Mutating a minibinder against a PrcB C-terminal domain-containing protein

An exposed β-strand is an awkward thing to bind. Its backbone offers hydrogen bonds that water already satisfies, so a partner has to replace them in good geometry while also fitting the neighbouring side chains, some greasy and some charged. That was the problem facing a 67-residue minibinder on this bacterial PrcB C-terminal domain-containing protein. All the structures and outcomes here came from model predictions, and none from experiment.

Target sequence: MRIHHLVLCLVSPLLSSCTGSSANQTTGTPFVNVPYTVVSQGIQQSIKNQQLHVVTDATQLAALTATAAFIPALPALDLDVNNLVAIFLPPGTGCDALGIVNVSESADVVLVELEKTVPGDNMPCVALVPNHGPSVLATMPKSGKSVSFAFTIRKAG

Starting binder: MELLKKKKNSSLYIRKKGGKITLKEIYKKKNGADIIIKEEYDIKNDDDEVIEKAIKEFLKKVKEFLQ

This is the structural model for those sequences.
């Protein structure tokens, strides 16, 4: 397979003409860091498929809580001044971990960066308890912006 | 990163550097939000078959991830 020939031919002429698009994305540092607080990571809950939530009010929080059935219950959250992001993944190996590594924002979007860690080849996964898929929940300052999620998958060494 | 493949709702990118490749897929949602999935692979060599195998493995993970 000759991946680079086809892709380079399609992209190179446009990139040369559209140098401004790449420069605009790097010029002016369009993303700044956003403070966030992890309120839950890997607690017992009943969601077993991928779900990505941005919870903005008490009605949405109640709906999430009814579905997830967190144990222990989440702490009280101030959704007048914060949004809650809640990320749920399938159980995977049973030893997968999930965490937020950064939150940042541009004028248009909030970017939540996550890392999913799977056991490395030399790290046996022997504890297959009732499958609680990995999850992470965090508050951040309220914003009306769309939220994008970026996942890096890594093997633990 | 080089664009490797573009579909209606997604784009696949690759970067090759120093015995490693990085694969990235961007899945675009209707509301302007994206889901971005990235993984780095160690490769023995840069033969087309080795790279193609890594791409197939990555795309399988992306499909499972988006379920």
């Amino acid at each position: 397979m000759r991946i680079h020939h086809l892709v380079l031919c399609l992209v190179s002429p446009l990139l040369s003409s559209c140098t401004g698009s790449s420069a605009n994305q790097t010029t002016g540092t369009p993303f700044v860091n956003v403070p966030y607080t992890v309120v839950s990571q890997g607690i017992q809950q009943s969601i077993k498929n991928q779900q990505l939530h941005v919870v903005t009010d008490a009605t949405q929080l109640a709906a999430l809580t009814a579905t997830a059935a967190f144990i222990p219950a989440l702490p009280a959250l101030d959704l007048d001044v914060n949004n809650l992001v809640a990320i749920f993944l399938p159980p995977g190996t049973g030893c997968d971990a999930l965490g937020i590594v950064n939150v940042s924002e541009s004028a248009d979007v909030v970017l939540v960066e996550l890392e999913k860690t799977v056991p490395g080849d030399n790290m046996p996964c022997v504890a297959l308890v009732p499958n609680h898929g990995p999850s992470v929940l965090a508050t951040m300052p309220k914003s009306g912006k769309s939220v994008s999620f970026a996942f890096t998958i890594r093997k633990a060494g | 990163m080089e664009l490797l493949k573009k579909k209606k709702n997604s784009s696949l990118y690759i970067r090759k550097k120093g015995g490693k490749i990085t694969l990235k897929e961007i899945y675009k949602k209707k509301n302007g939000a994206d889901i971005i999935i990235k993984e780095e692979y160690d490769i023995k060599n840069d033969d087309d078959e080795v790279i193609e195998k890594a791409i197939k493995e990555f795309l399988k993970k992306v499909k499972e991830f988006l379920q």

In the starting model, the binder's fourth strand paired with the target through backbone hydrogen bonds from D34, I36 and K38 to target F149, F151 and I153. Binder I35 lay against target L52 and F151, I36 against target A150, and I37 and E39 against target I153. From the binder's helix, F65 reached target Q50, L89 and F151, while binder L4, E52 and I55 touched the target's N-terminus. Each mutant was made from the running best and compared with it, beginning with this design.

1. The E2K, K38R mutant was predicted to be affinity-neutral. Binder E2, in the first strand, had only grazed target H4 and V7, and lysine made no lasting contact. In the pairing strand, R38 kept the backbone bonds to target F151 and I153, but lost the packing on target T152 and sat near the like charge of target R154. The pose shifted, though the preserved pairing may explain why little changed overall. The starting design stayed the running best.

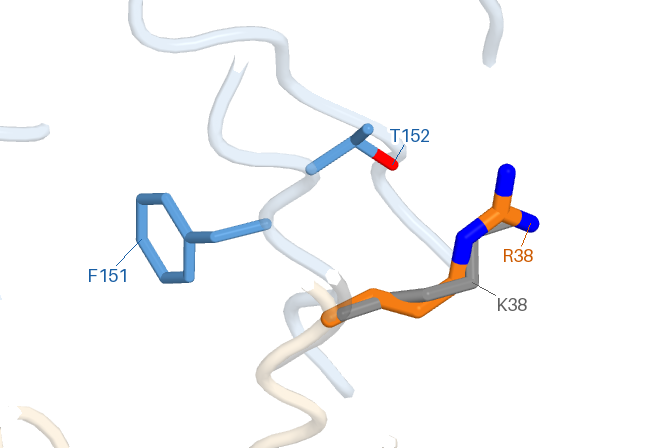
K38R beside target F151 and T152, with the old side chain in gray, the new one in orange and target residues in blue. Only one of the repeated predictions is pictured each time, with dashes for its possible hydrogen bonds; the text counts only contacts that most of the models share.

2. For K24L, the predicted verdict was a severely impaired binder. K24, in the binder's third strand, had no steady contact with the target, yet with leucine there the model could not place the binder confidently. The contacts do not explain this. Replacing a charge with a greasy group may have affected the binder's own fold, but that is a guess. The mutation was dropped.

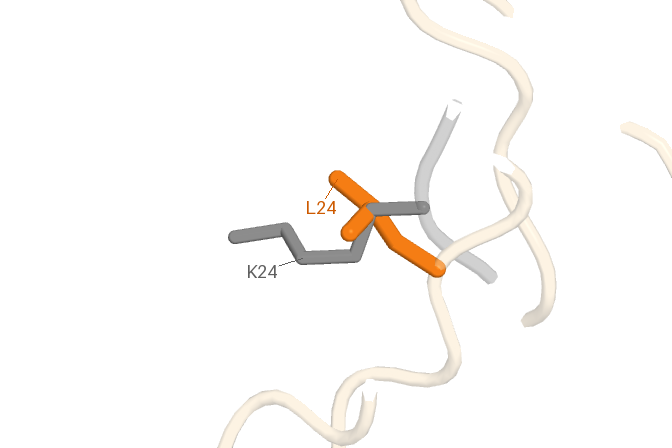
K24L laid onto the earlier design's pose, with no target residue close enough to draw.

3. With E39I and D48Y, the complex was predicted to weaken sharply. Binder E39 had rested on target I153, and D48, in the helix, had brushed target R2. The mutant had no reliable pose, so there were no new contacts to inspect. Both mutations traded a carboxylate for a more hydrophobic group, and their effects could not be separated. Neither was kept.

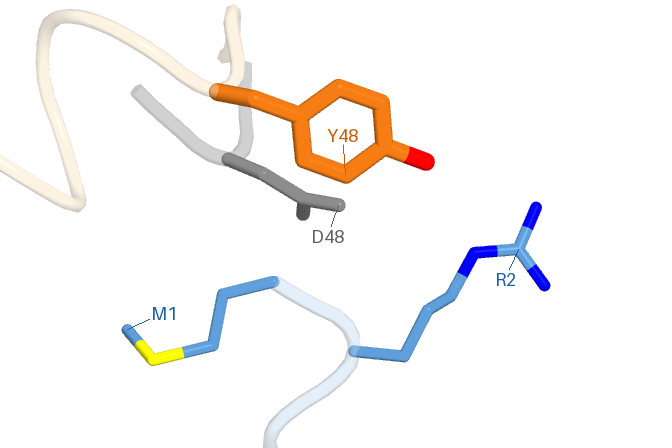
D48Y laid onto the earlier design's pose, near target M1 and R2.

4. Take L4V with E39T. The pair hurt predicted binding. The pose shifted, and binder position 4 moved from target I3 to target M1, while T39 hardly reached the target I153 that glutamate had packed against. Threonine generally suits a β-strand, but it is short, so lost reach is one plausible cause. L4V could equally have contributed, and both were discarded.

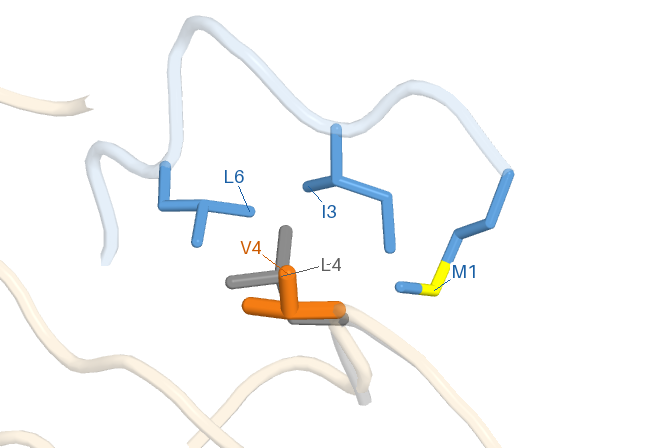
L4V with target M1, I3 and L6, with the old binder laid onto the new pose.

5. I37V with K38P yielded a binder expected to grip far less firmly than the running best. Binder I37 had packed on target I153, and K38 had made backbone bonds to target F151 and I153. No trustworthy pose emerged for the mutant. Proline is the natural suspect, since it has no amide hydrogen to donate and its ring distorts strand pairing. However, valine also removed a carbon from a packing residue, and neither mutation was tested alone. The starting design stood.

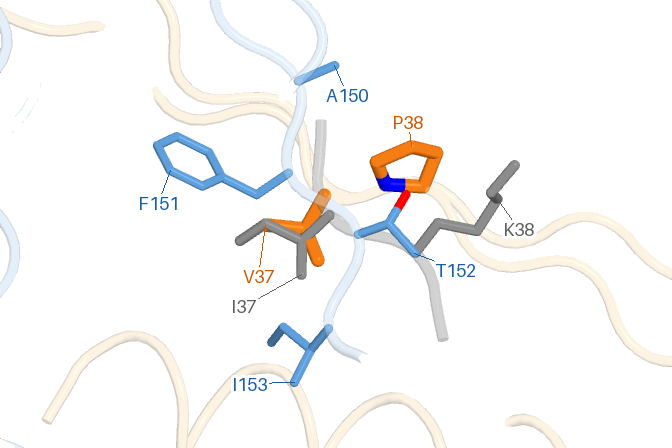
K38P and I37V alongside target A150, F151, T152 and I153.

6. Given E64D, the model expected essentially unaltered binding. E64, on the binder's helix, had no persistent target contact, and aspartate only skimmed target P90. The mutation kept the negative charge and shortened a side chain that was doing little at the interface in this pose, which fits the flat result. It was not carried forward.

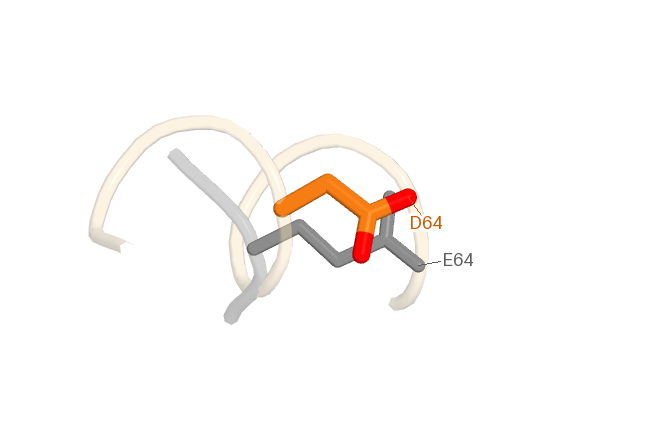
E64D, with no target residue near enough to be shown.

7. F65I was an affinity-enhancing mutation in the prediction. The phenylalanine on the binder's helix had lain against target Q50, L89 and F151. With isoleucine, the pose shifted and position 65 packed on target I153 instead. Binder I37 also gained contact with target F151, and binder K61 with target I153. A reasonable reading is that the smaller, branched side chain let the helix settle against the hydrophobic face of the target strand in a way the rigid ring had not allowed. This mutant became the running best.

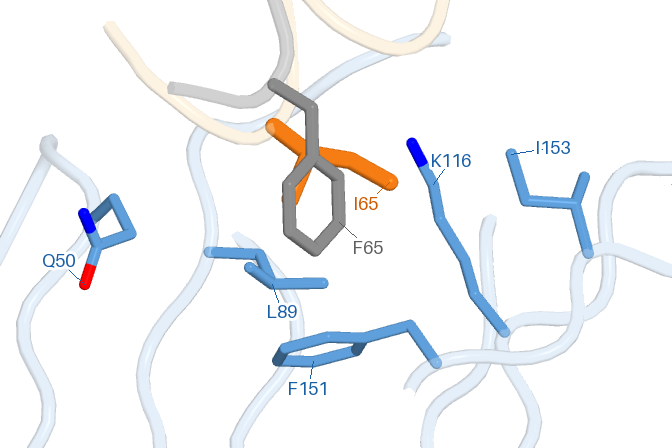
F65I among target Q50, L89, K116, F151 and I153.

8. For E64S, the model's verdict was an impaired binder. In the new running best, binder E64 lightly touched target P90. Serine brushed both target P90 and K116, and binder L66 gained a backbone hydrogen bond to target Q50, so lost contacts do not account for the decline. Serine did remove a negative charge near a target lysine, which aspartate had retained in the earlier background, and it is a poorer helix former than glutamate. Either might have mattered. E64 stayed.

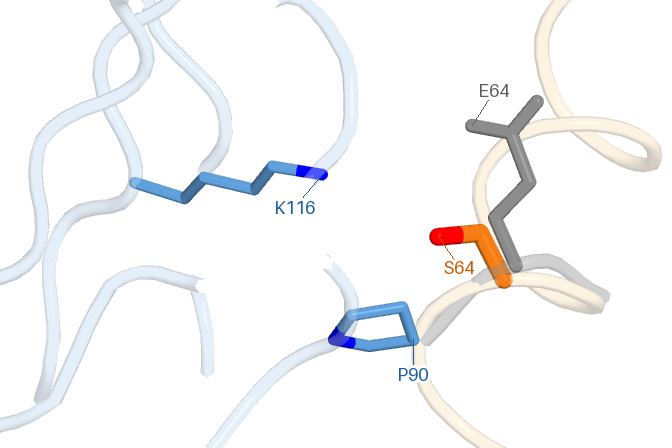
E64S near target P90 and K116, with the old binder laid onto the new pose.

9. Owing to A33L, the modelled complex weakened greatly. Binder A33, just ahead of the paired stretch, had sat loosely by target S146, V147 and S148. Leucine packed properly on target V147, but the pose shifted and binder D34 lost its hydrogen bond to target S148. The extra bulk probably pushed this end of the strand out of position, so a new hydrophobic contact came at the expense of the surrounding fit. Alanine was retained.

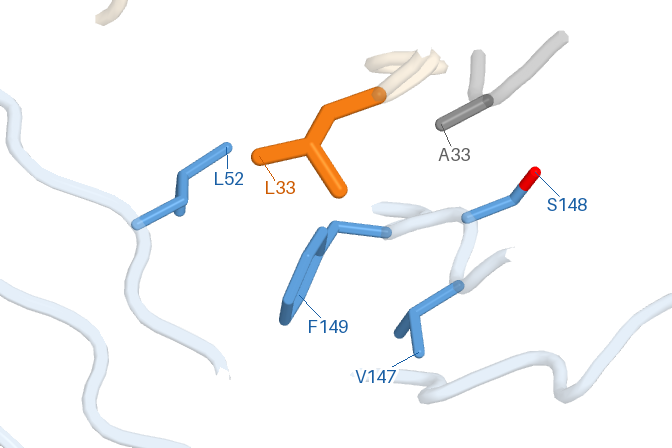
A33L with target L52, V147, S148 and F149.

10. Consider K7F with E39L. Together they badly hurt predicted binding. Binder K7, in the first strand, had made no regular contact with the target, whereas E39 had packed on target I153. The model found no convincing placement for the mutant. Leucine might seem a natural partner for isoleucine, but as with E39I, a hydrophobic residue at 39 came with a second mutation and could not be judged separately. Both were dropped.

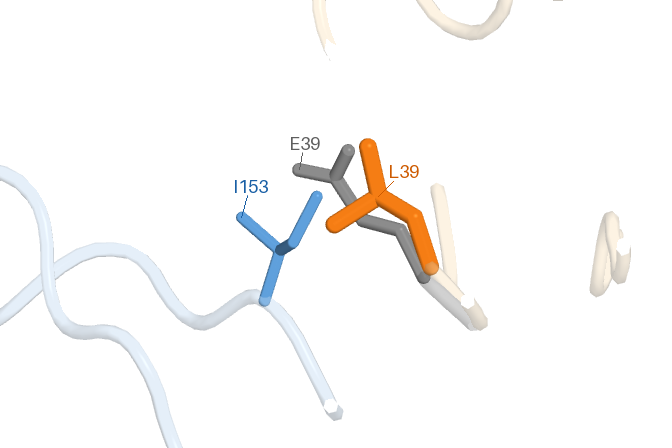
E39L laid onto the earlier design's pose, next to target I153.

11. D34E with L66T yielded a binder predicted to grip more firmly than the running best. Locally, little changed: binder E34 kept the hydrogen bond to target S148 and the backbone pairing with target F149, and T66, near the helix end, grazed target Q50 as leucine had. The pose shifted, however, and binder E64 formed a salt bridge with target K116, while binder I37 lost its contact with target F151. The benefit may have come from that repositioning, though neither mutation can be credited individually. Both were carried into the new running best.

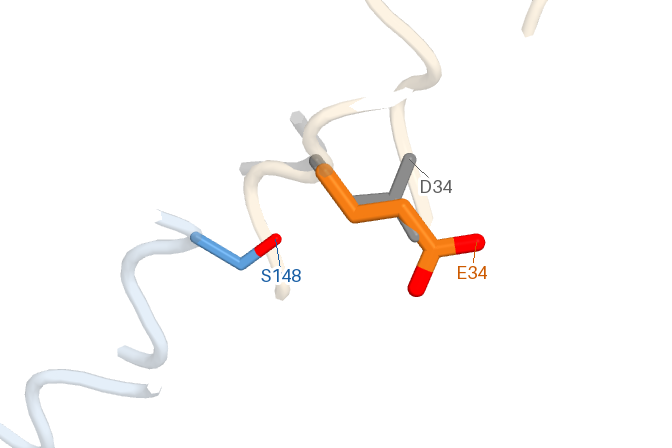
D34E beside target S148.

12. Given E39A, the model expected greatly diminished binding. Binder E39 had packed on target I153, and alanine scarcely reached it. This time the position was tested alone. Glutamate's methylenes can lie against a hydrophobic neighbour while its carboxylate stays in water, and that combination may be what the position needed. Alanine, threonine, isoleucine and leucine all lack the charged tip, and each appeared in a poorer mutant, although only alanine was isolated. E39 was kept.

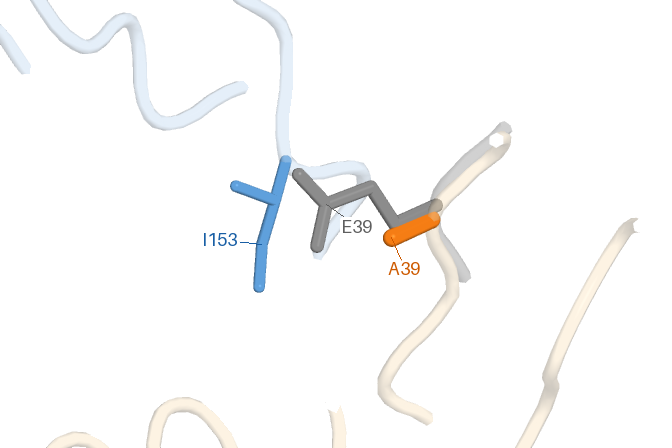
E39A next to target I153.

13. K61Q was computed to be an affinity-enhancing mutation. K61, on the binder's helix, had packed on target I153. Glutamine preserved that packing and added a hydrogen bond to target K116. Elsewhere on the helix, binder E57 gained a salt bridge with target K155, and binder F58 came to rest on target I153. The likely explanation is that a positive charge was poorly suited to a patch flanked by target lysines, whereas a neutral amide could accept a hydrogen bond from one and still cover the isoleucine. This became the running best.

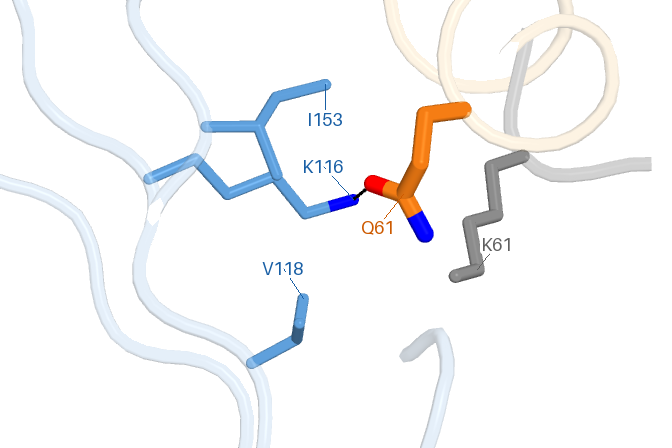
K61Q with target K116, V118 and I153.

14. For E34T, the predicted verdict was an equivalent binder. Threonine at binder position 34 kept the backbone pairing with target F149 but lost the hydrogen bond to target S148. That bond therefore looked dispensable here, which suggests its loss was not the whole story behind A33L. Aspartate, glutamate and threonine all supported the pairing. The running best kept E34.

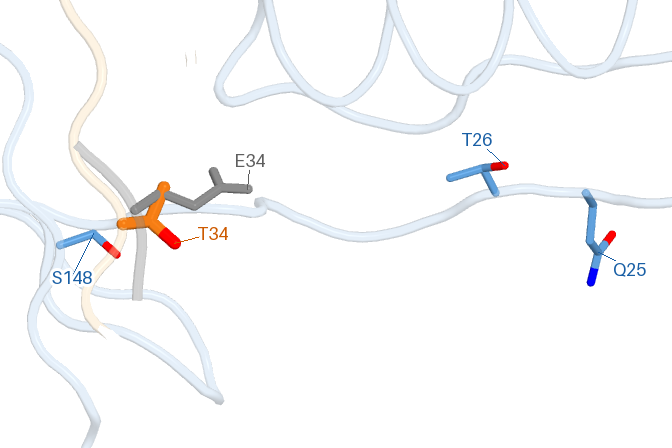
E34T with target Q25, T26 and S148.

15. With T66Y and Q67Y, the complex was predicted to weaken substantially. Both of these C-terminal binder residues had been in slight contact with target Q50. Y66 did no more than that, and Y67 made no stable contact at all. Meanwhile, binder F58 lost its packing on target I153, and binder E64 its packing on target P90. The rings apparently found nothing to bury against and may have unsettled the helix, though either could have been responsible. Neither was kept.

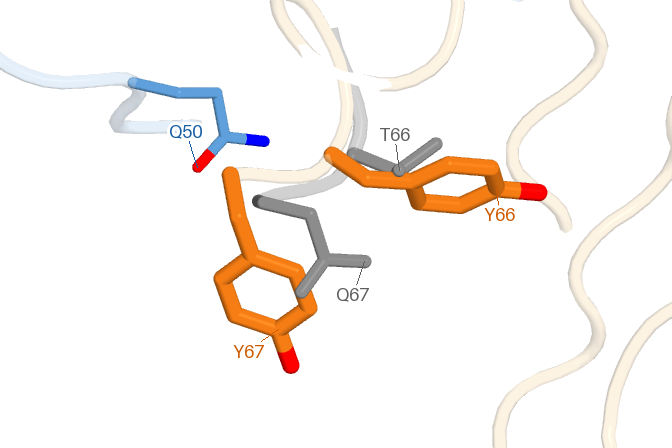
T66Y and Q67Y near target Q50.

16. Now take K38E. It made no real difference to predicted binding. Binder E38 retained the backbone bonds to target F151 and I153 despite the charge reversal, although binder F58 lost its contact with target I153. Lysine, arginine and glutamate all supported the pairing, and the proline mutant had no dependable pose, which suggests that this position contributed mainly through its backbone. K38 stayed.

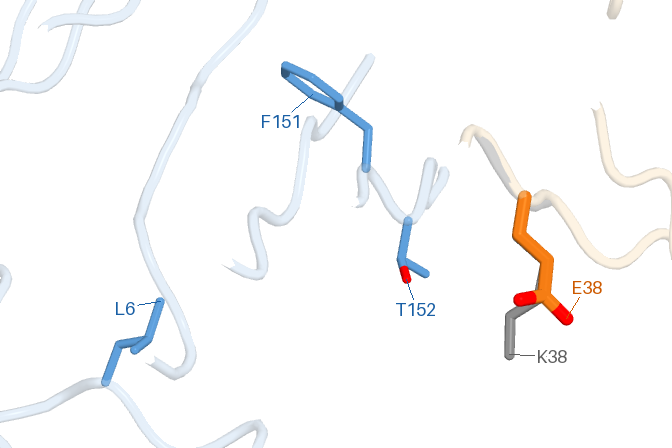
K38E with target L6, F151 and T152.

The best design overall was the one from mutant 13, carrying D34E, K61Q, F65I and L66T. It was predicted to bind far better than the starting design, and its modelled interface was confident.

Final binder: MELLKKKKNSSLYIRKKGGKITLKEIYKKKNGAEIIIKEEYDIKNDDDEVIEKAIKEFLKQVKEITQ

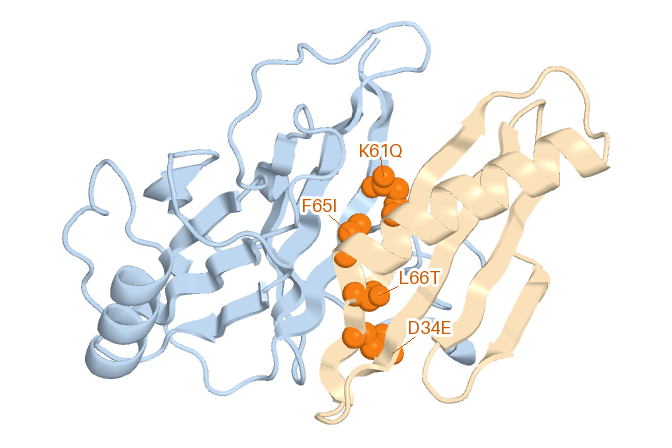
The whole final complex, with the target in pale blue, the binder in pale orange and side chains that differ from the start as orange spheres.

For this target, the predictions favored an intact strand pairing from binder positions 34, 36 and 38 to target F149, F151 and I153. Positions 34 and 38 accepted several polar side chains. The hydrophobic cover came from binder I35 on target L52 and F151, I36 on target A150, and I37 and F58 on target I153. Position 39, also against target I153, did best with a long glutamate. Position 65 favored isoleucine over phenylalanine, and in the final model it touched target L89, F151 and I153, with a backbone hydrogen bond to target Q50.

Around that core, the predictions favored acidic or neutral polar partners for the target's lysines: binder Q61 and E64 facing target K116, and binder E57 facing target K155. They argued against bulk at binder position 33, short side chains at 39, serine at 64 and leucine at 24. On the less certain evidence of paired mutations, they also disfavored proline in the pairing strand and tyrosines at the binder's C-terminus.